Side-chain swaps in a nanobody against an anti-sigma factor antagonist

The target is the anti-sigma factor antagonist from Chlamydiota: MGVGLRIELEEVEQRVILRIDGRIDAASAPILDRKINSLIDEQHTHLILDFTRTDYLSSAGMRVLLSAIKKLKPQKGGVVLFGASEEVLEVIRMAGFDKIFRIYSSEKEALQHQSPSK

The starting nanobody, numbered sequentially rather than by an antibody scheme: QVQLVESGGGVVQPGRSLRLSCAASGSTSNIWNMGWYRQAPGKQRELVASILAEDGSTNYADSVKGRFTISRDNSKNTMYLQMNSLKPEDTAVYYCYAFLVYTDGGTITAMEPYWGQGTQVTVSS

The predicted pose of the binder on its target:
């Protein structure tokens, strides 16, 4: 169990949302990686990540997100996130990840632009 | 590791154009995203434009959309920023940057930003 990170899975309108609470750093990034890979193994091709309570995103966390995108691209899937702080958004923009997944300000917007899984 | 060298800055009148170049050398095959940031005196550095190596998709700051165009010539490992309809508000030091992604056996092992030294663009009458 990684210190300072908790992830809850919630189904909303037939979509699975990963609710992220805490820091995504080198110590905790494996927790996010395992959750994402579990969902991919269960045939979820469209991942929705709730960054509303995400305090920090390190390069290790960005590696987890990039790896997920690379795994989902052949399946015509992707990653959507919402609620990220401006500090987290700047890290994402520098890496160019805002070009490879969609970023929304709210859960409502994210759900409006994402088809239900299956 | 990459070395980035900017060129093409200068002093121009409002309404004119400039083209910036950024030549990359070194581990250029690991470049994931490239682009331009700018910093005006007393202001924070801001993203101007970027281009993703994988598919060439671009991103622009709202203040430059329709006026600036980013492009990349992979055969020369060179990125360009065409700056049209320049305004005094575009005056800044422009920095080329590259974001590298390293892999080993398909696994991402490191991600690093690299910066050029900057080139001055001054727009004044």
């Amino acid at each position: 169990m990684g210190v300072g990170l908790r992830i809850e899975l919630e189904e909303v309108e037939q979509r699975v949302i990963l609710r992220i609470d805490g820091r995504i750093d080198a110590a905790s990034a494996p927790i996010l990686d395992r959750k994402i890979n579990s969902l991919i193994d269960e045939q979820h091709t469209h991942l929705i990540l709730d960054f509303t309570r995400t305090d920090y995103l390190s390069s290790a966390g960005m590696r987890v997100l990039l790896s997920a995108i690379k795994k989902l691209k052949p399946q015509k899937g992707g990653v959507v996130l919402f609620g990220a702080s401006e500090e987290v958004l700047e890290v994402i923009r520098m890496a160019g990840f805002d070009k490879i997944f969609r970023i929304y300000s709210s859960e409502k917007e994210a759900l409006q632009h994402q088809s239900p899984s299956k | 590791q990459v070395q980035l060298v900017e060129s093409g800055g200068g002093v121009v009148q409002p309404g004119r154009s400039l083209r910036l170049s950024c030549a990359a050398s070194g581990s250029t095959s690991n470049i994931w995203n490239m682009g331009w940031y700018r910093q005006a005196p007393g202001k924070q550095r801001e993203l101007v434009a970027s281009i993703l190596a994988e598919d060439g998709s671009t991103n622009y700051a709202d203040s430059v959309k329709g006026r600036f165009t980013i492009s990349r010539d992979n055969s020369k490992n060179t990125m360009y920023l065409q700056m049209n309809s320049l305004k005094p508000e575009d005056t800044a030091v422009y920095y080329c940057y590259a974001f590298l992604v390293y892999t080993d056996g398909g696994t991402i092992t490191a991600m690093e930003p690299y910066w050029g030294q900057g080139t001055q663009v001054t727009v004044s009458s």

All structures and binding changes described here are computed predictions, and none has been checked by measurement.

Trial 1. Here's what swapping A to Q at position 110 does to this binder: it leaves predicted affinity about the same. In CDR3, A110 only grazes target R63, and the longer, polar Q finds no lasting partner, so little seems to be gained or lost. The starting sequence remains the working design.

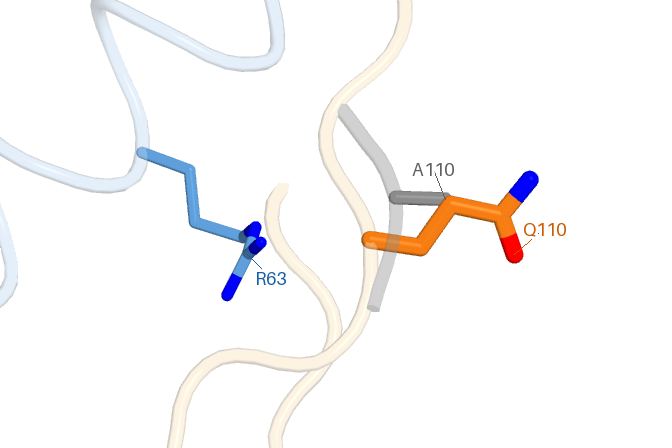
A to Q at position 110 near target R63, with the old side chain gray, the new one orange and the target blue. These views use one predicted model apiece and draw its polar contacts as dashes; the text follows the consensus of the predictions, so the two can differ.

Trial 2. When W to F at position 32, F to L at 99 and T to S at 109 enter the working design, predicted binding is greatly weakened. Beforehand, W32 in CDR1 rests against target L66, F97 and I100 and hydrogen-bonds to the A95 backbone. In CDR3, F99 touches target A95, and the T109 backbone bonds to target R63. The variant cannot be placed reliably, so reduced nonpolar contact is only a possible cause. The swaps are dropped.

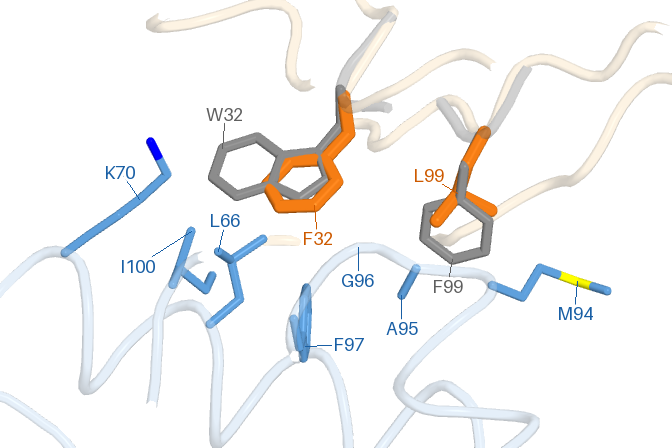
W to F at position 32 and F to L at 99, overlaid on the earlier pose near target L66, A95, F97 and I100.

Trial 3. Summed up in a word, the prediction for G to D at position 106 with E to A at 112 is "better". Neither CDR3 position holds a steady contact before or after, although binder M111 now reaches target L66. Moving a negative charge and replacing a flexible glycine might adjust the loop, but the contacts offer no direct explanation. Both swaps are kept.

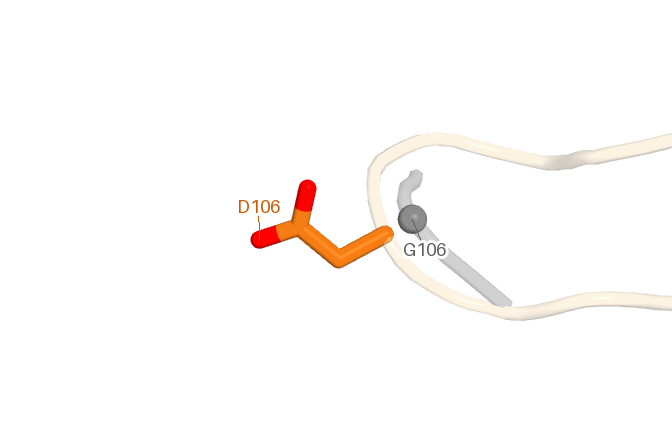
G to D at position 106, with no target residue near enough to draw.

Trial 4. The computed outcome of M to W at position 111 is a much less stable complex. The flexible M in CDR3 lies among target M62, R63, L66 and F97, whereas W yields no dependable binding arrangement. Its rigid double ring may be too large for this spot. M stays.

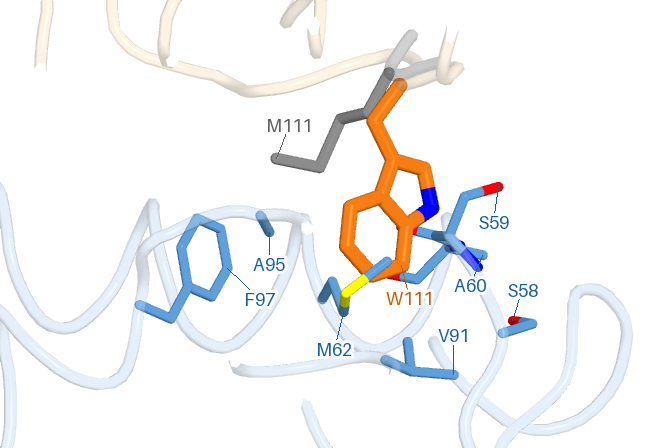
M to W at position 111, overlaid on the earlier pose near target S59, M62, A95 and F97.

Trial 5. Here's what M to I at position 111 does: it raises predicted affinity. I111 still meets target M62, R63 and F97, though not L66. Elsewhere, binder L47, F99 and I108 gain contact with target R93, M94 and K70, respectively. Losses include binder E54's salt bridge to target K73 and binder T109's bond to target R63. The branched, nonpolar side chain may let the whole interface settle more favorably. I111 joins the working design.

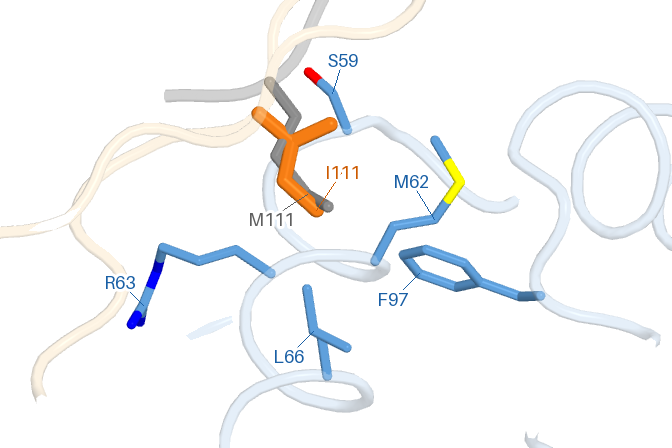
M to I at position 111, with target S59, M62, R63, L66 and F97.

Trial 6. When W to F at position 32 and I to Q at 108 are introduced, modelled binding falls sharply. F lacks the ring NH that W32 can offer the backbone of target A95. Q puts a polar amide where I108, in CDR3, lies along target R63, L66 and K70. Either could matter, and the variant has no trustworthy structure to consult. Neither is kept.

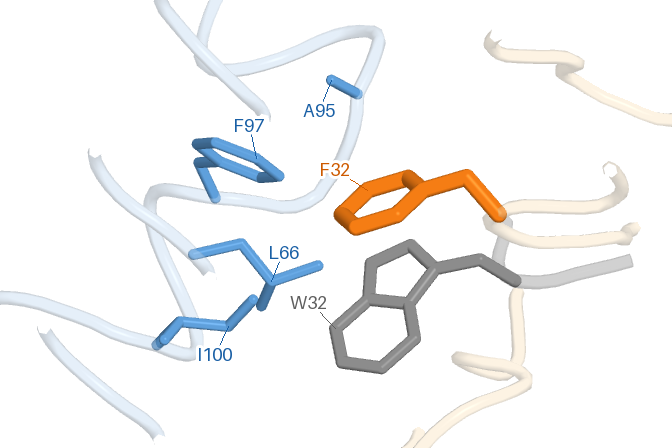
W to F at position 32, with target L66, A95, F97 and I100.

Trial 7. In brief, W to A at position 32 with I to L at 108 is predicted to be far worse. Alanine removes the ring that covers target L66, F97 and I100, while leucine stays nonpolar but branches differently. The lost ring is the more drastic change, yet the swaps are not separated and no reliable pose emerges. The working design stands.

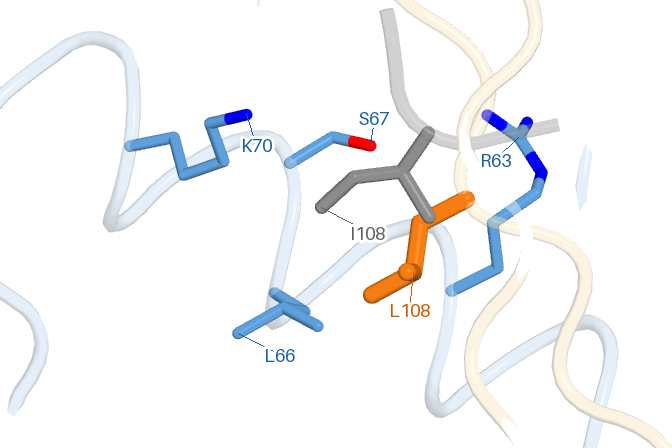
I to L at position 108, overlaid on the earlier pose near target R63, L66, S67 and K70.

Trial 8. The expected outcome of L to N at position 52 with Y to I at 97 is a less stable complex. In CDR2, N52 gives up the contact L made with target K99. In CDR3, I97 still touches target M94 but has no hydroxyl to bond to its backbone. Binder W32 and V101 also lose target L66, suggesting that the loosening spreads. Both swaps are discarded.

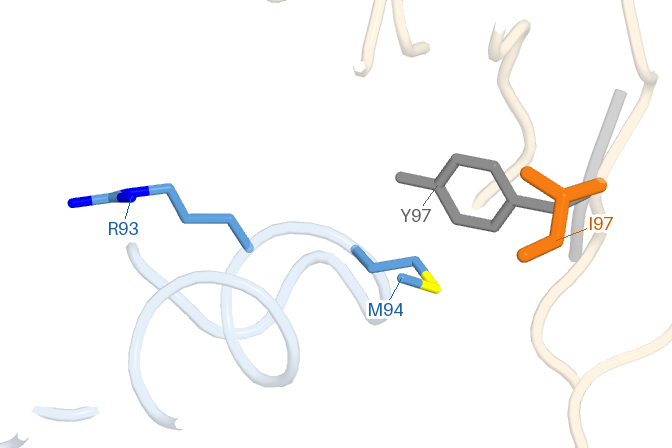
Y to I at position 97, with target R93 and M94.

Trial 9. Here's what N to V at position 33, A to Q at 110 and I to F at 111 do together: they greatly raise predicted affinity. F111 retains target M62, R63 and F97, adds L66 and A95, and bonds through its backbone to S59. A single ring plausibly fills this patch better than I without the bulk of W. In CDR1, V33 stays against target A95 but loses N's bond to the M94 backbone. Q110, neutral alone earlier, only brushes target R63. The contacts point to F111, though its effect is not isolated. All three swaps are carried forward.

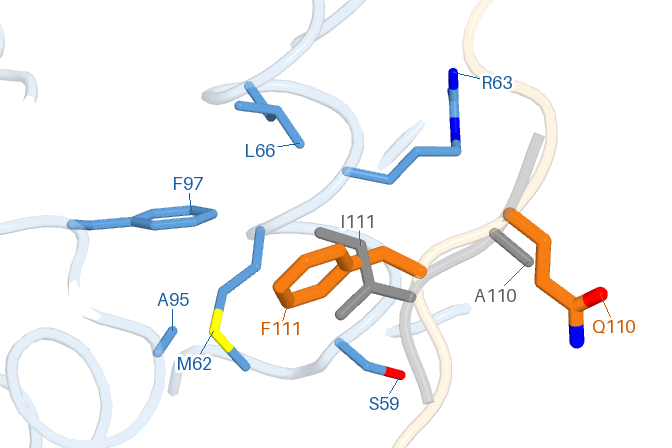
I to F at position 111 and A to Q at 110, with target S59, M62, R63, L66, A95 and F97.

Trial 10. When W to M at position 32 and I to W at 108 are introduced, predicted binding is much weaker. M cannot reproduce W32's broad ring against target L66, F97 and I100, and W108 may crowd target R63 and K70. With no convincing pose for the variant, both ideas remain inferences. The pair is dropped.

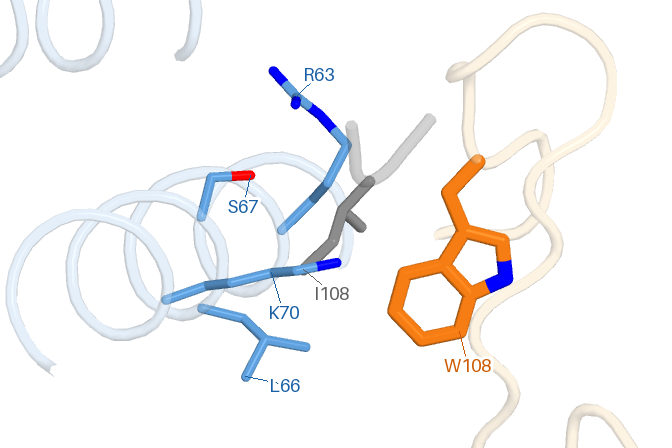
I to W at position 108, overlaid on the earlier pose near target R63, L66, S67 and K70.

Trial 11. The computed verdict on S to E at position 57 with N to Y at 59 is "far worse". In CDR2, E57 touches target K99 as S did, forming no salt bridge despite its charge. Y59 loses N's hydrogen bond to target D98 and merely skims K99, while binder W32 loses target I100. A small amide may suit D98 better than a long aromatic group. Neither swap stays.

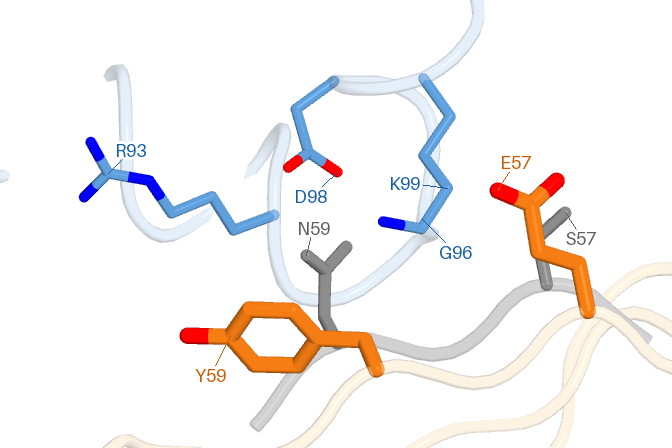
N to Y at position 59 and S to E at 57, with target R93, G96, D98 and K99.

Trial 12. The modelled outcome of T to W at position 58, F to H at 99 and P to V at 113 is a strongly destabilized complex. The binder sits differently. In CDR2, W58 meets target K73 in place of T's backbone bond to target K99. The more polar binder H99 leaves target M62 and hydrogen-bonds to target K99 and the M94 backbone, while V113 loses a faint touch on target S59. The new bonds apparently fail to repay the lost fit, and the swaps are set aside.

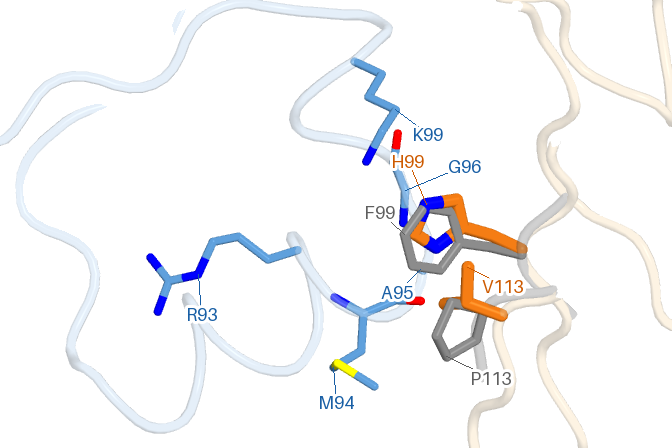
F to H at position 99 and P to V at 113, with the old binder overlaid on the new pose near target M94, A95, G96 and K99.

Trial 13. Here's what S to K at position 50, G to W at 105 and I to N at 108 do: they sharply lower predicted affinity. In a shifted pose, K50 in CDR2 forms a salt bridge with target D98, and W105 in CDR3 spreads over target A29, P30, D33, R63 and V64. Both positions had made only slight contact. However, N108 trades target R63, L66 and K70 for A26, and binder N59 loses its bond to target D98. New contacts seem a poor bargain when established ones go. Nothing is kept.

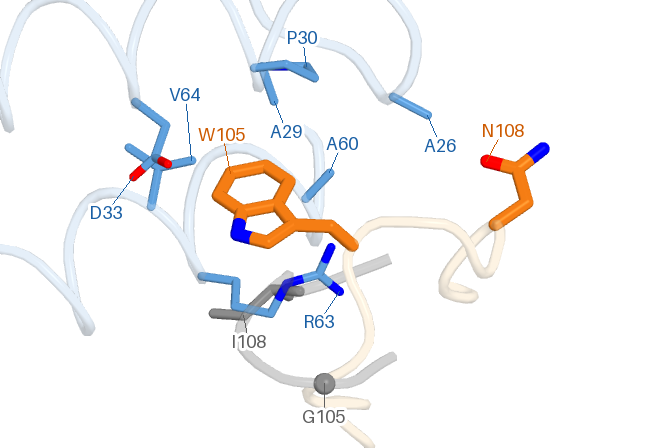
I to N at position 108 and G to W at 105, with the old binder overlaid on the new pose near target A26, P30, D33 and R63.

Trial 14. When G to E at position 105 and D to Q at 106 are introduced, expected binding drops steeply. In the working design, G105 lightly touches target K70, and the D106 backbone now bonds to it. An acid near that lysine looks attractive, but the variant has no well-defined placement. The loop may need glycine's freedom to bend. G105 and D106 remain.

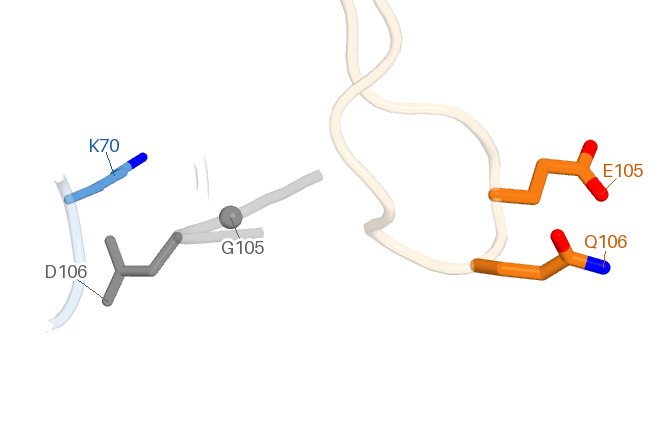
G to E at position 105 and D to Q at 106, overlaid on the earlier pose near target K70.

Trial 15. In short, T to W at position 58, T to E at 109 and Q to W at 110 are predicted to be far worse. W58 preserves the backbone bond to target K99, and E109, like T, hardly meets target R63. W110 reaches target S59, M62, A95 and F97, possibly competing with binder F111. Meanwhile, binder W32 loses target L66, and binder I108 loses its bond to target R63. The working design is unchanged.

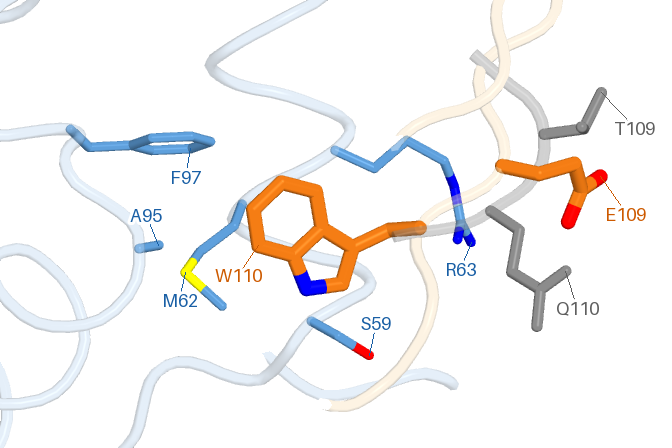
Q to W at position 110 and T to E at 109, with the old binder overlaid on the new pose near target S59, M62, R63, A95 and F97.

Trial 16. The predicted outcome of F to I at position 99 is a far less stable complex. The ring spans target M62, M94 and A95, whereas I reaches only A95. Binder V101 regains target L66 and binder F111 presses against target S59, evidently without compensating. This lone swap suggests that nonpolar character is not enough without the ring's reach. F99 stays.

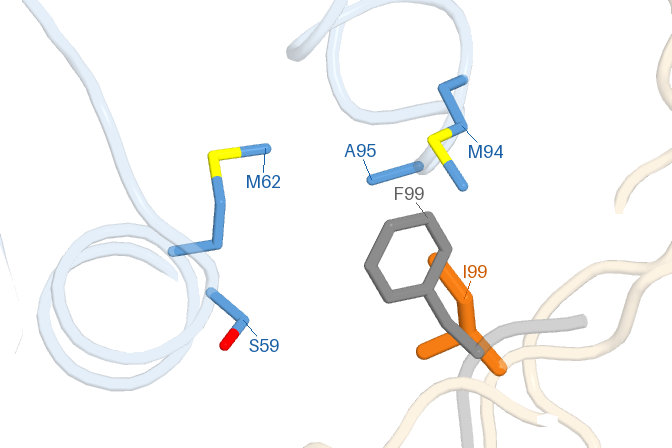
F to I at position 99, with target S59, M62, M94 and A95.

The best design overall comes from trial 9 and is predicted to bind far better than the start. It carries N to V at position 33, G to D at 106, A to Q at 110, M to F at 111 and E to A at 112: QVQLVESGGGVVQPGRSLRLSCAASGSTSNIWVMGWYRQAPGKQRELVASILAEDGSTNYADSVKGRFTISRDNSKNTMYLQMNSLKPEDTAVYYCYAFLVYTDGDTITQFAPYWGQGTQVTVSS

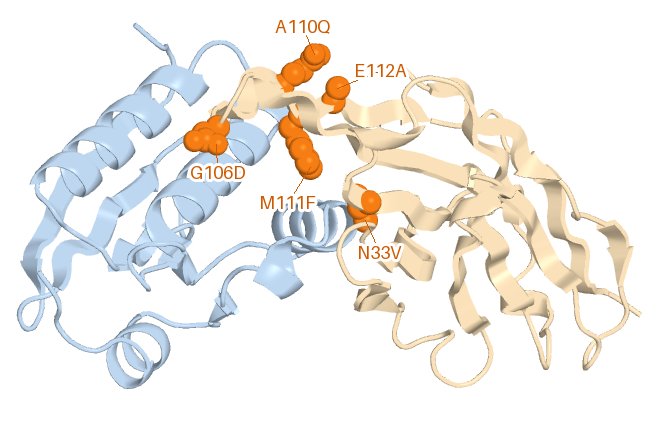
The final complex, with the target pale blue, the binder pale orange and the side chains that differ from the start as orange spheres.

The predictions favor a binder that covers the target's nonpolar helical surface at M62, L66, M94, A95, F97 and I100 with well-fitted aromatic rings: W32, F99 and F111. Of these binder positions, 99 and 111 have evidence from single swaps. Every replacement of W32 or the nonpolar I108 fares badly, but always alongside other changes.

Around this core, the models favor binder Y37, L47, Y97 and W115 against target M94, a small polar N59 for target D98, and a nonpolar L52 beside target K99. Backbone hydrogen bonds join binder T58, D106, I108 and F111 to target K99, K70, R63 and S59, respectively, so loop shape probably matters too. The predictions argue against W at binder position 111 and I at 99. More tentatively, they discourage polar residues at 108 and added bulk at 58, 105 or 110, even where it brings new contacts.